# Nanobody mutations against ribosome-binding factor A

The target is ribosome-binding factor A from an unclassified Mesorhizobium.

Target sequence: MVADEKVKSAISKVVRDKIHSGKILNVVVNRDTTTDGDNILNVYVIFDSKNNKIDARETIGITRQVRNNLSEIGEDSFPIFFYVAKSEAGDLAEAK

Starting nanobody, numbered sequentially along its chain: QVQLVESGGGLVQPGGSLRLSCAASGFTFTDYKMNWYRQVPGQGLEWVTSIKDGGTANYADSVKGRFTVSRDNPKSTVSLQMNSLKPEDTGVYYCMAFNQDSPRNFHWGQGTQVTVSS

All structures and binding effects here are computed predictions rather than laboratory measurements.

## Design 1

Q: What follows from Lys33Gln and Asn35Ser in CDR1, with Gln100Arg and Arg104Ser in CDR3? Lys33 forms a salt bridge with target Asp91, and Asn35 hydrogen-bonds to it. Gln100 grazes target Glu94, while Arg104 rests against target Lys96, near Lys8.

A: Predicted binding is reduced, so the start remains the running best. Gln33 and Ser35 both hydrogen-bond to Asp91, but the salt bridge is gone, as is binder Pro103's backbone bond to Lys96. Either loss could contribute.

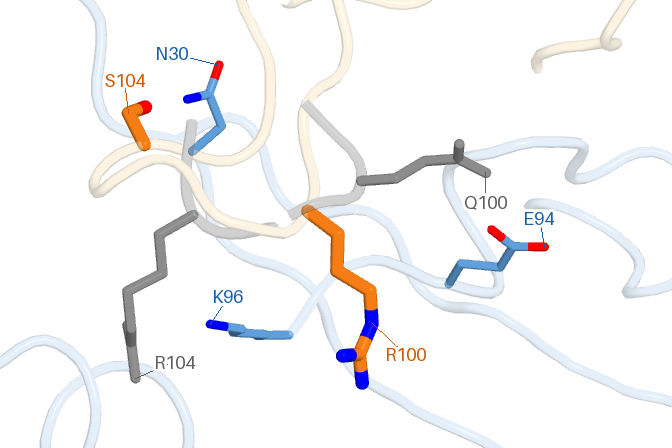
Arg104Ser and Gln100Arg near target Asn30, Glu94 and Lys96, with the old binder overlaid on the new pose (old side chains gray, new orange, target blue). The close-ups each come from a single predicted structure, whose polar contacts are dashed; only those that persist from model to model count as bonds in the text.

## Design 2

Q: How does the nanobody fare with Gly54Asp in CDR2, plus Gln100Lys, Ser102Arg and Arg104Asn? Gly54 and Ser102 have no lasting contacts, Gln100 brushes target Glu94, and Arg104 touches target Lys96 near the positive Lys8.

A: It is predicted to bind better and becomes the running best, carrying all four mutations forward. Lys100 and Arg102 make backbone hydrogen bonds to Lys96, replacing Pro103's, while Asp54 and Asn104 make no stable contact. The new bonds and relief of charge repulsion may help, though no mutation is isolated.

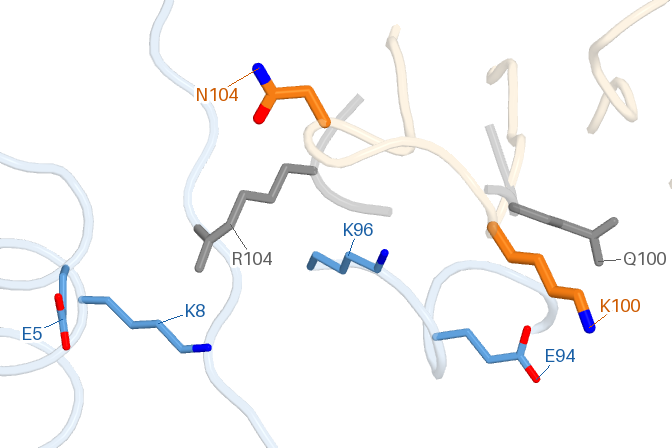
Arg104Asn and Gln100Lys with target Glu5, Lys8, Glu94 and Lys96.

## Design 3

Q: Lys100 bonds through its backbone to target Lys96, and CDR3's Phe106 lies against target Val28, Asn30 and Ala95. What do Lys100Met and Phe106Ile do?

A: The pair is predicted to diminish binding and is dropped. Met100 leans on target Glu94, Ile106 keeps only Ala95, and binder residues 100, 102 and 105 each lose a hydrogen bond. The loop may be less well anchored.

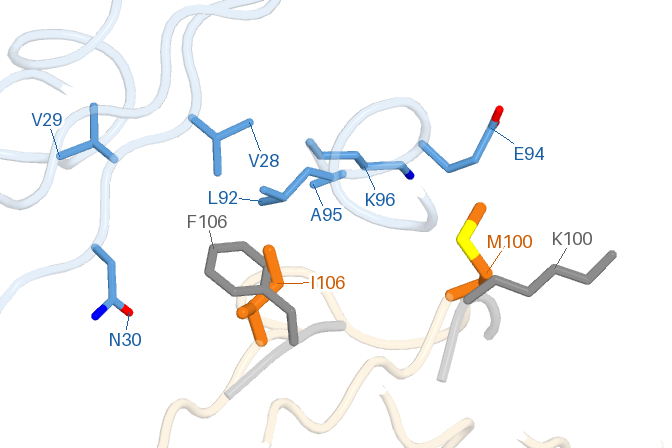
Phe106Ile and Lys100Met with target Val28, Asn30, Glu94, Ala95 and Lys96.

## Design 4

Q: What about Asn35Asp with the CDR3 mutations Met96Thr, Asn105His and Phe106Val? On the target, Asn35 bonds to Asp91, Met96 touches Asp91 and Leu92, Asn105 bonds to the backbone of Glu94 and Lys96, and Phe106 covers Val28, Asn30 and Ala95.

A: The predicted effect is strongly negative, and no reliable complex emerges. Asp35 would put a negative charge beside Asp91, and Thr96 and Val106 offer less nonpolar surface, but their effects cannot be separated.

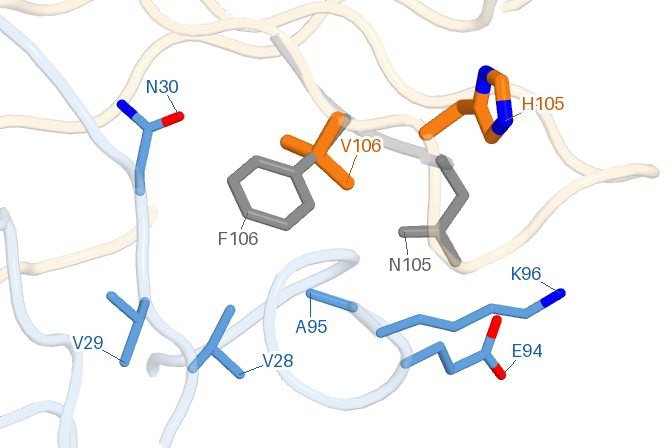
Phe106Val and Asn105His, overlaid on the earlier pose, near target Val28, Asn30, Ala95 and Lys96.

## Design 5

Q: What does Phe106Ile do alone, replacing the ring that meets target Val28, Asn30 and Ala95?

A: Predicted binding is essentially unchanged, and the running best stands. Ile106 contacts only Ala95, so the ring appears dispensable. This points to Lys100Met, alone or in combination, as the cost in design 3.

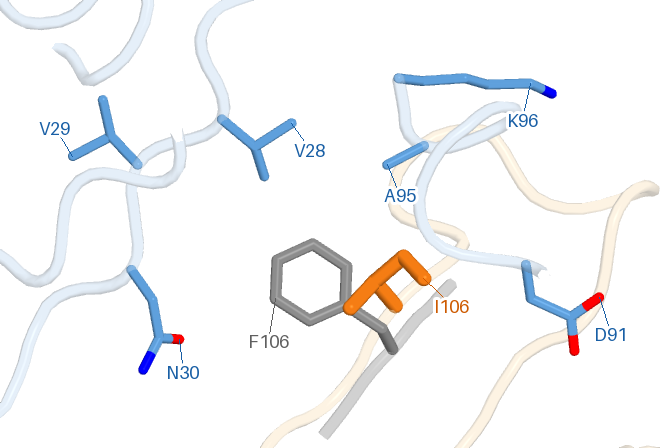
Phe106Ile with target Val28, Asn30 and Ala95.

## Design 6

Q: Phe98 in CDR3 sits against target Asp91 and Glu94, both acidic. What is the effect of Phe98Arg?

A: It is predicted to be very harmful, leaving no dependable pose. Although the charges are complementary, this site probably needs a flat ring against the target helix more than it needs a positive charge.

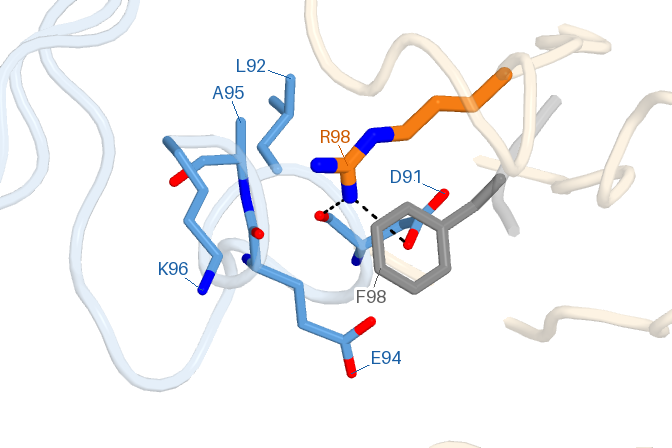
Phe98Arg with target Asp91, Glu94 and Ala95.

## Design 7

Q: Binder Met96 touches target Asp91 and Leu92. How does Met96Val fare?

A: This design is predicted to bind far worse, and its placement is uncertain. Valine is also hydrophobic, but it is short and branched, so it may fit poorly where methionine supports the base of CDR3.

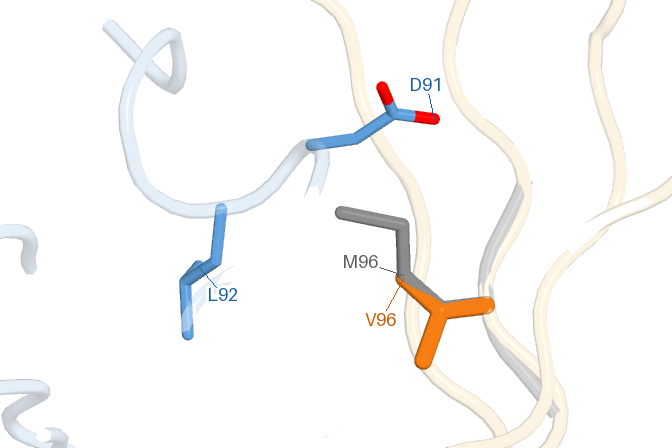
Met96Val, overlaid on the earlier pose, near target Asp91 and Leu92.

## Design 8

Q: What happens with Asn35Gln, Phe98Leu, Arg102Leu and Pro103Asn? Asn35 bonds to target Asp91, and Phe98 meets Asp91 and Glu94. Arg102 makes a backbone bond to target Lys96, which Pro103 just brushes.

A: Predicted binding is greatly reduced, with no trustworthy pose. Lengthening residue 35 and removing the ring at 98 may both upset the fit around Asp91, though the other mutations could contribute.

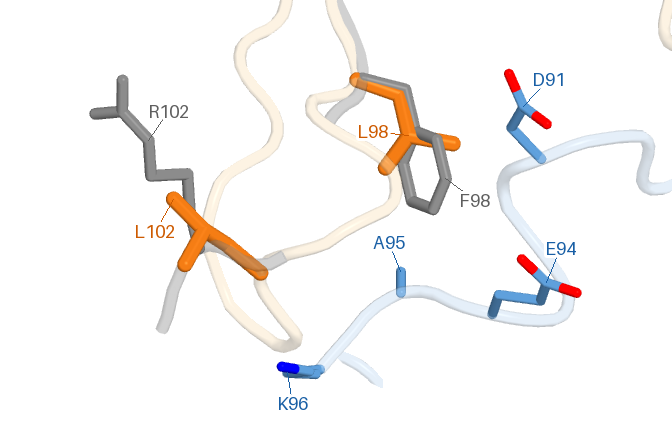
Phe98Leu and Arg102Leu, overlaid on the earlier pose, near target Asp91, Glu94 and Lys96.

## Design 9

Q: The running best still has Phe106 against target Val28, Asn30 and Ala95. What does Phe106Met bring?

A: It is predicted to boost binding and joins the running best. Met106 keeps Val28 and Asn30 and trades Ala95 for target Tyr44. Binder Leu45 gains target Phe82 and Phe98 regains Ala95, although Met96's contacts fade and Arg102 loses its bond. A flexible, unbranched side chain may let the two surfaces settle together better.

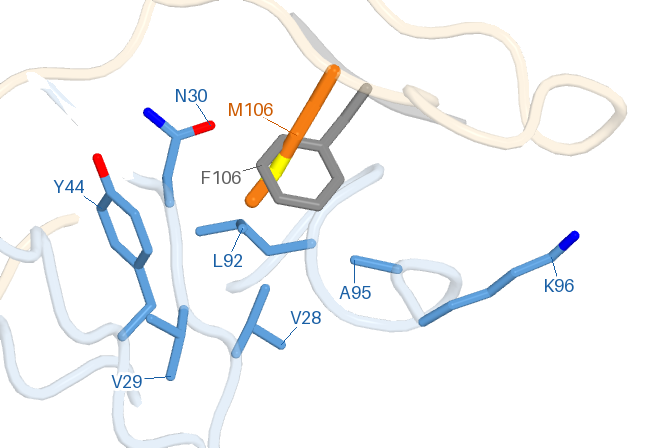
Phe106Met with target Val28, Asn30, Tyr44 and Ala95.

## Design 10

Q: Phe98 now spans target Asp91, Glu94 and Ala95. What is the result of Phe98Ile?

A: The predicted effect is negative, so phenylalanine stays. Ile98 reaches only Asp91, and binder Met106 stops packing against target Asn30 and Tyr44, despite new hydrogen bonds elsewhere in the loop. Hydrophobicity alone seems a poor substitute for the ring's breadth.

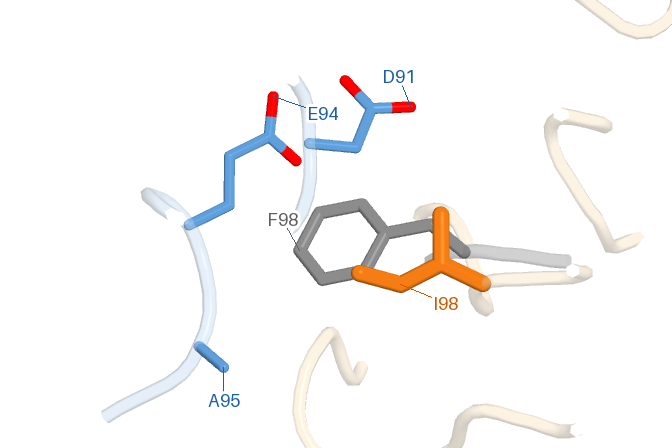
Phe98Ile with target Asp91, Glu94 and Ala95.

## Design 11

Q: Asn105 now only skims target Ala95 and Lys96. What comes of Asn105Asp?

A: It is predicted to be harmless, but offers no gain and is not kept. Asp105 forms no lasting salt bridge with Lys96, while binder Pro103 recovers its backbone bond there. The side chain at 105 probably contributes little directly.

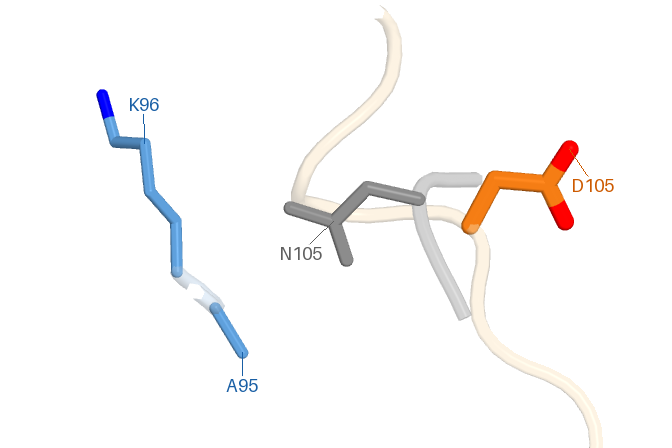
Asn105Asp with target Ala95 and Lys96.

## Design 12

Q: How do Phe98Arg, Asn99Asp, Asn104Gly and Met106Phe act together in CDR3? Phe98 covers target Asp91, Glu94 and Ala95, and Met106 meets target Val28, Asn30 and Tyr44. Neither asparagine has a stable contact.

A: They are predicted to diminish binding sharply, and no credible complex forms. Phe98Arg was damaging alone and Met106Phe reverses an earlier gain, so both are likely contributors.

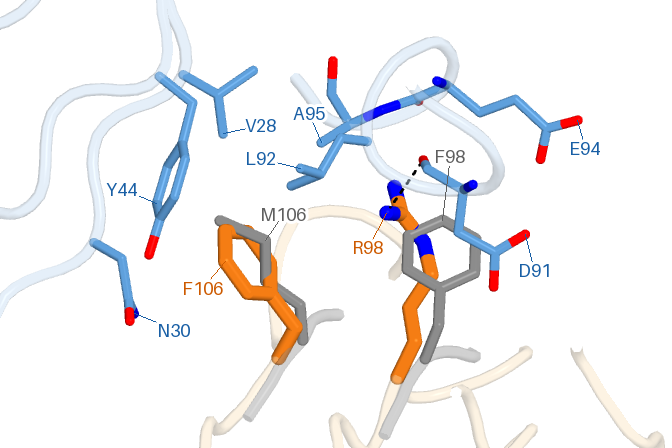
Met106Phe and Phe98Arg with target Val28, Asn30, Tyr44, Asp91 and Glu94.

## Design 13

Q: And Thr56Lys in CDR2, with Phe98Arg, Arg102Ser and Met106Leu? Thr56 has no regular partner, and Arg102 grazes target Lys96. Phe98 lies on target Asp91, Glu94 and Ala95, and Met106 on Val28, Asn30 and Tyr44.

A: This design is predicted to bind much worse. Arg98 does form a salt bridge with Asp91, and Leu106 holds Asn30. However, the binder's framework residues Gln39 and Leu45 lose target Phe82, and Leu45 loses its backbone bond to target Tyr83. The new salt bridge apparently cannot make up for the lost contacts.

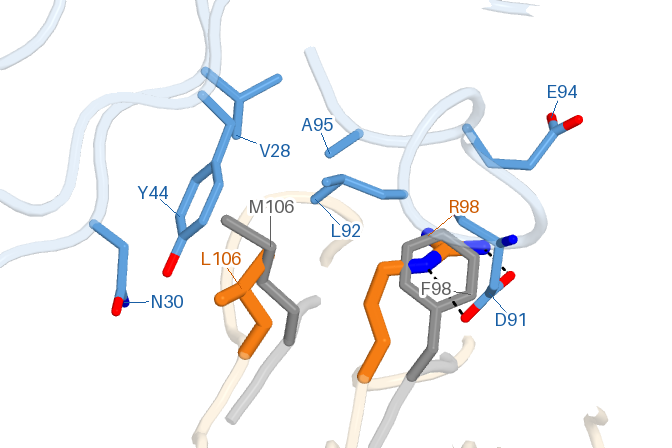
Met106Leu and Phe98Arg with target Asn30, Tyr44, Asp91 and Glu94.

## Design 14

Q: What follows from Asn35Asp, Met96Phe, Lys100Ile and Asn105Gly? Asn35 bonds to target Asp91, and Lys100 to target Lys96. Met96 lightly touches target Asp91 and Leu92, and Asn105 skims Ala95 and Lys96.

A: The combination is predicted to be very harmful, and the pose is unresolved. Repulsion between Asp35 and Asp91 is plausible, as is crowding by Phe96, but neither is tested alone.

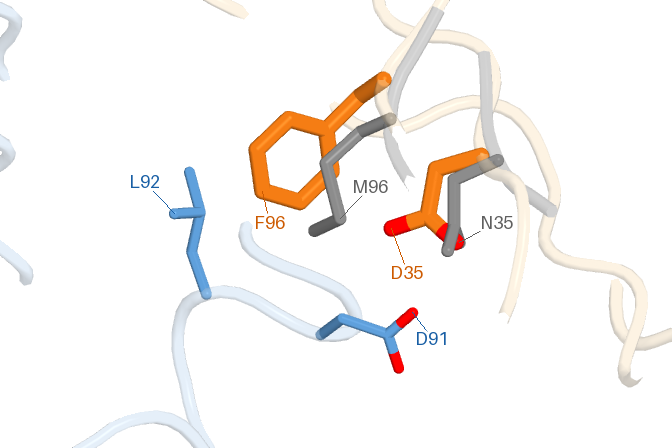
Asn35Asp and Met96Phe with target Asp91 and Leu92.

## Design 15

Q: Asn35 hydrogen-bonds to target Asp91, while Phe98 covers Asp91, Glu94 and Ala95. What do Asn35Thr and Phe98Leu do?

A: Predicted binding is severely reduced, without a reliable pose. Threonine may be poorly shaped to bond with Asp91, and leucine lacks the flat ring. Either or both could be responsible.

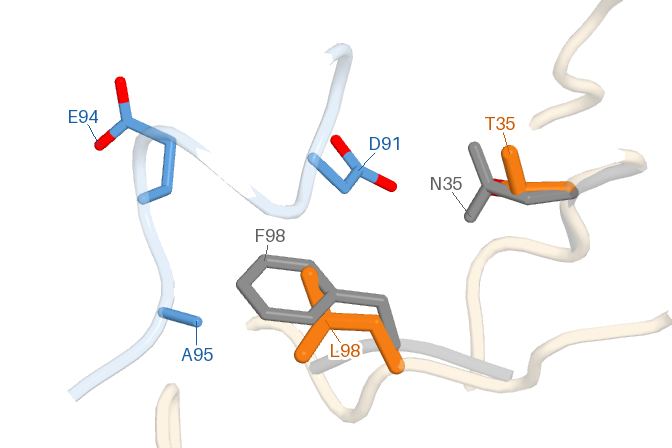
Phe98Leu and Asn35Thr, overlaid on the earlier pose, near target Asp91, Glu94 and Ala95.

## Design 16

Q: In CDR3, Asp101 has no lasting contact, and Asn105 only brushes target Ala95 and Lys96. What is the effect of Asp101Tyr with Asn105Gly?

A: The pair is predicted to be helpful, and both enter the running best. Neither new residue holds the target, and binder Met106 loses target Tyr44, so contacts do not explain the gain. A change in loop shape is one possibility.

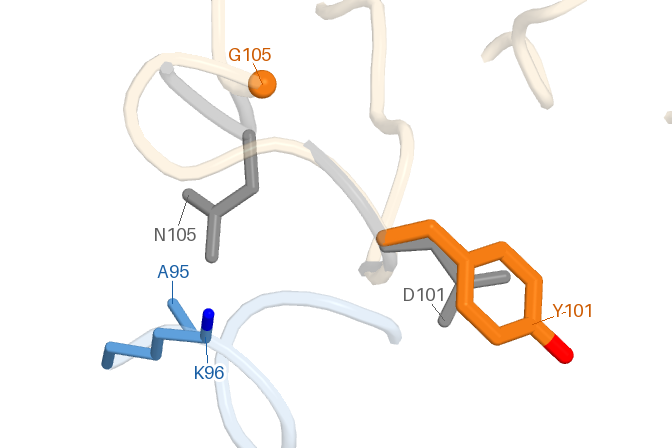
Asn105Gly and Asp101Tyr with target Ala95 and Lys96.

## What this target wants

Design 16 is the best overall and is predicted to bind far better than the start. It carries Gly54Asp, Gln100Lys, Asp101Tyr, Ser102Arg, Arg104Asn, Asn105Gly and Phe106Met.

Final sequence: QVQLVESGGGLVQPGGSLRLSCAASGFTFTDYKMNWYRQVPGQGLEWVTSIKDDGTANYADSVKGRFTVSRDNPKSTVSLQMNSLKPEDTGVYYCMAFNKYRPNGMHWGQGTQVTVSS

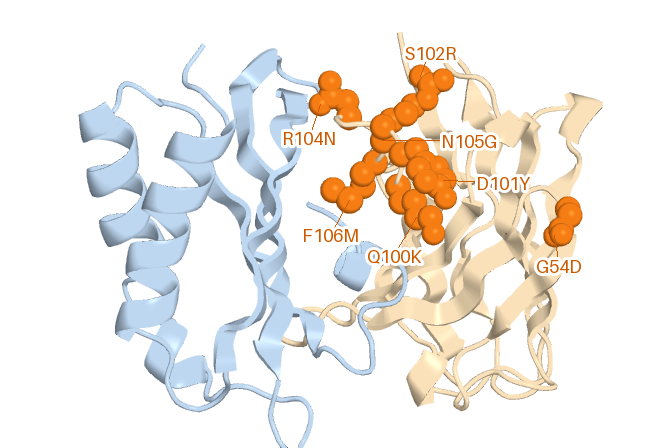
The final complex, with the target pale blue, the binder pale orange and the mutated side chains as orange spheres.

The predictions favor a binder that surrounds target Asp91 with a positive charge at 33, a neutral hydrogen-bonding amide at 35 and a phenylalanine ring at 98, which also covers Glu94 and Ala95. The case for Phe98 rests on single mutations, whereas Lys33 and Asn35 change only alongside others.

The framework supplies much of the remaining modelled interface, although it is never varied. Its aromatic Tyr37, Trp47 and Trp108 combine packing with hydrogen bonds to target Tyr44 and the stretch from Glu88 to Leu92. Gln39 and Leu45 meet target Phe82, and Leu45 also bonds to the backbone of Tyr83.

In CDR3, the predictions favor methionine at 96 and at 106, the latter beside target Asn30, and probably lysine at 100. They argue against arginine or a branched aliphatic residue at 98, valine at 96 and, less certainly, an acid at 35 facing Asp91.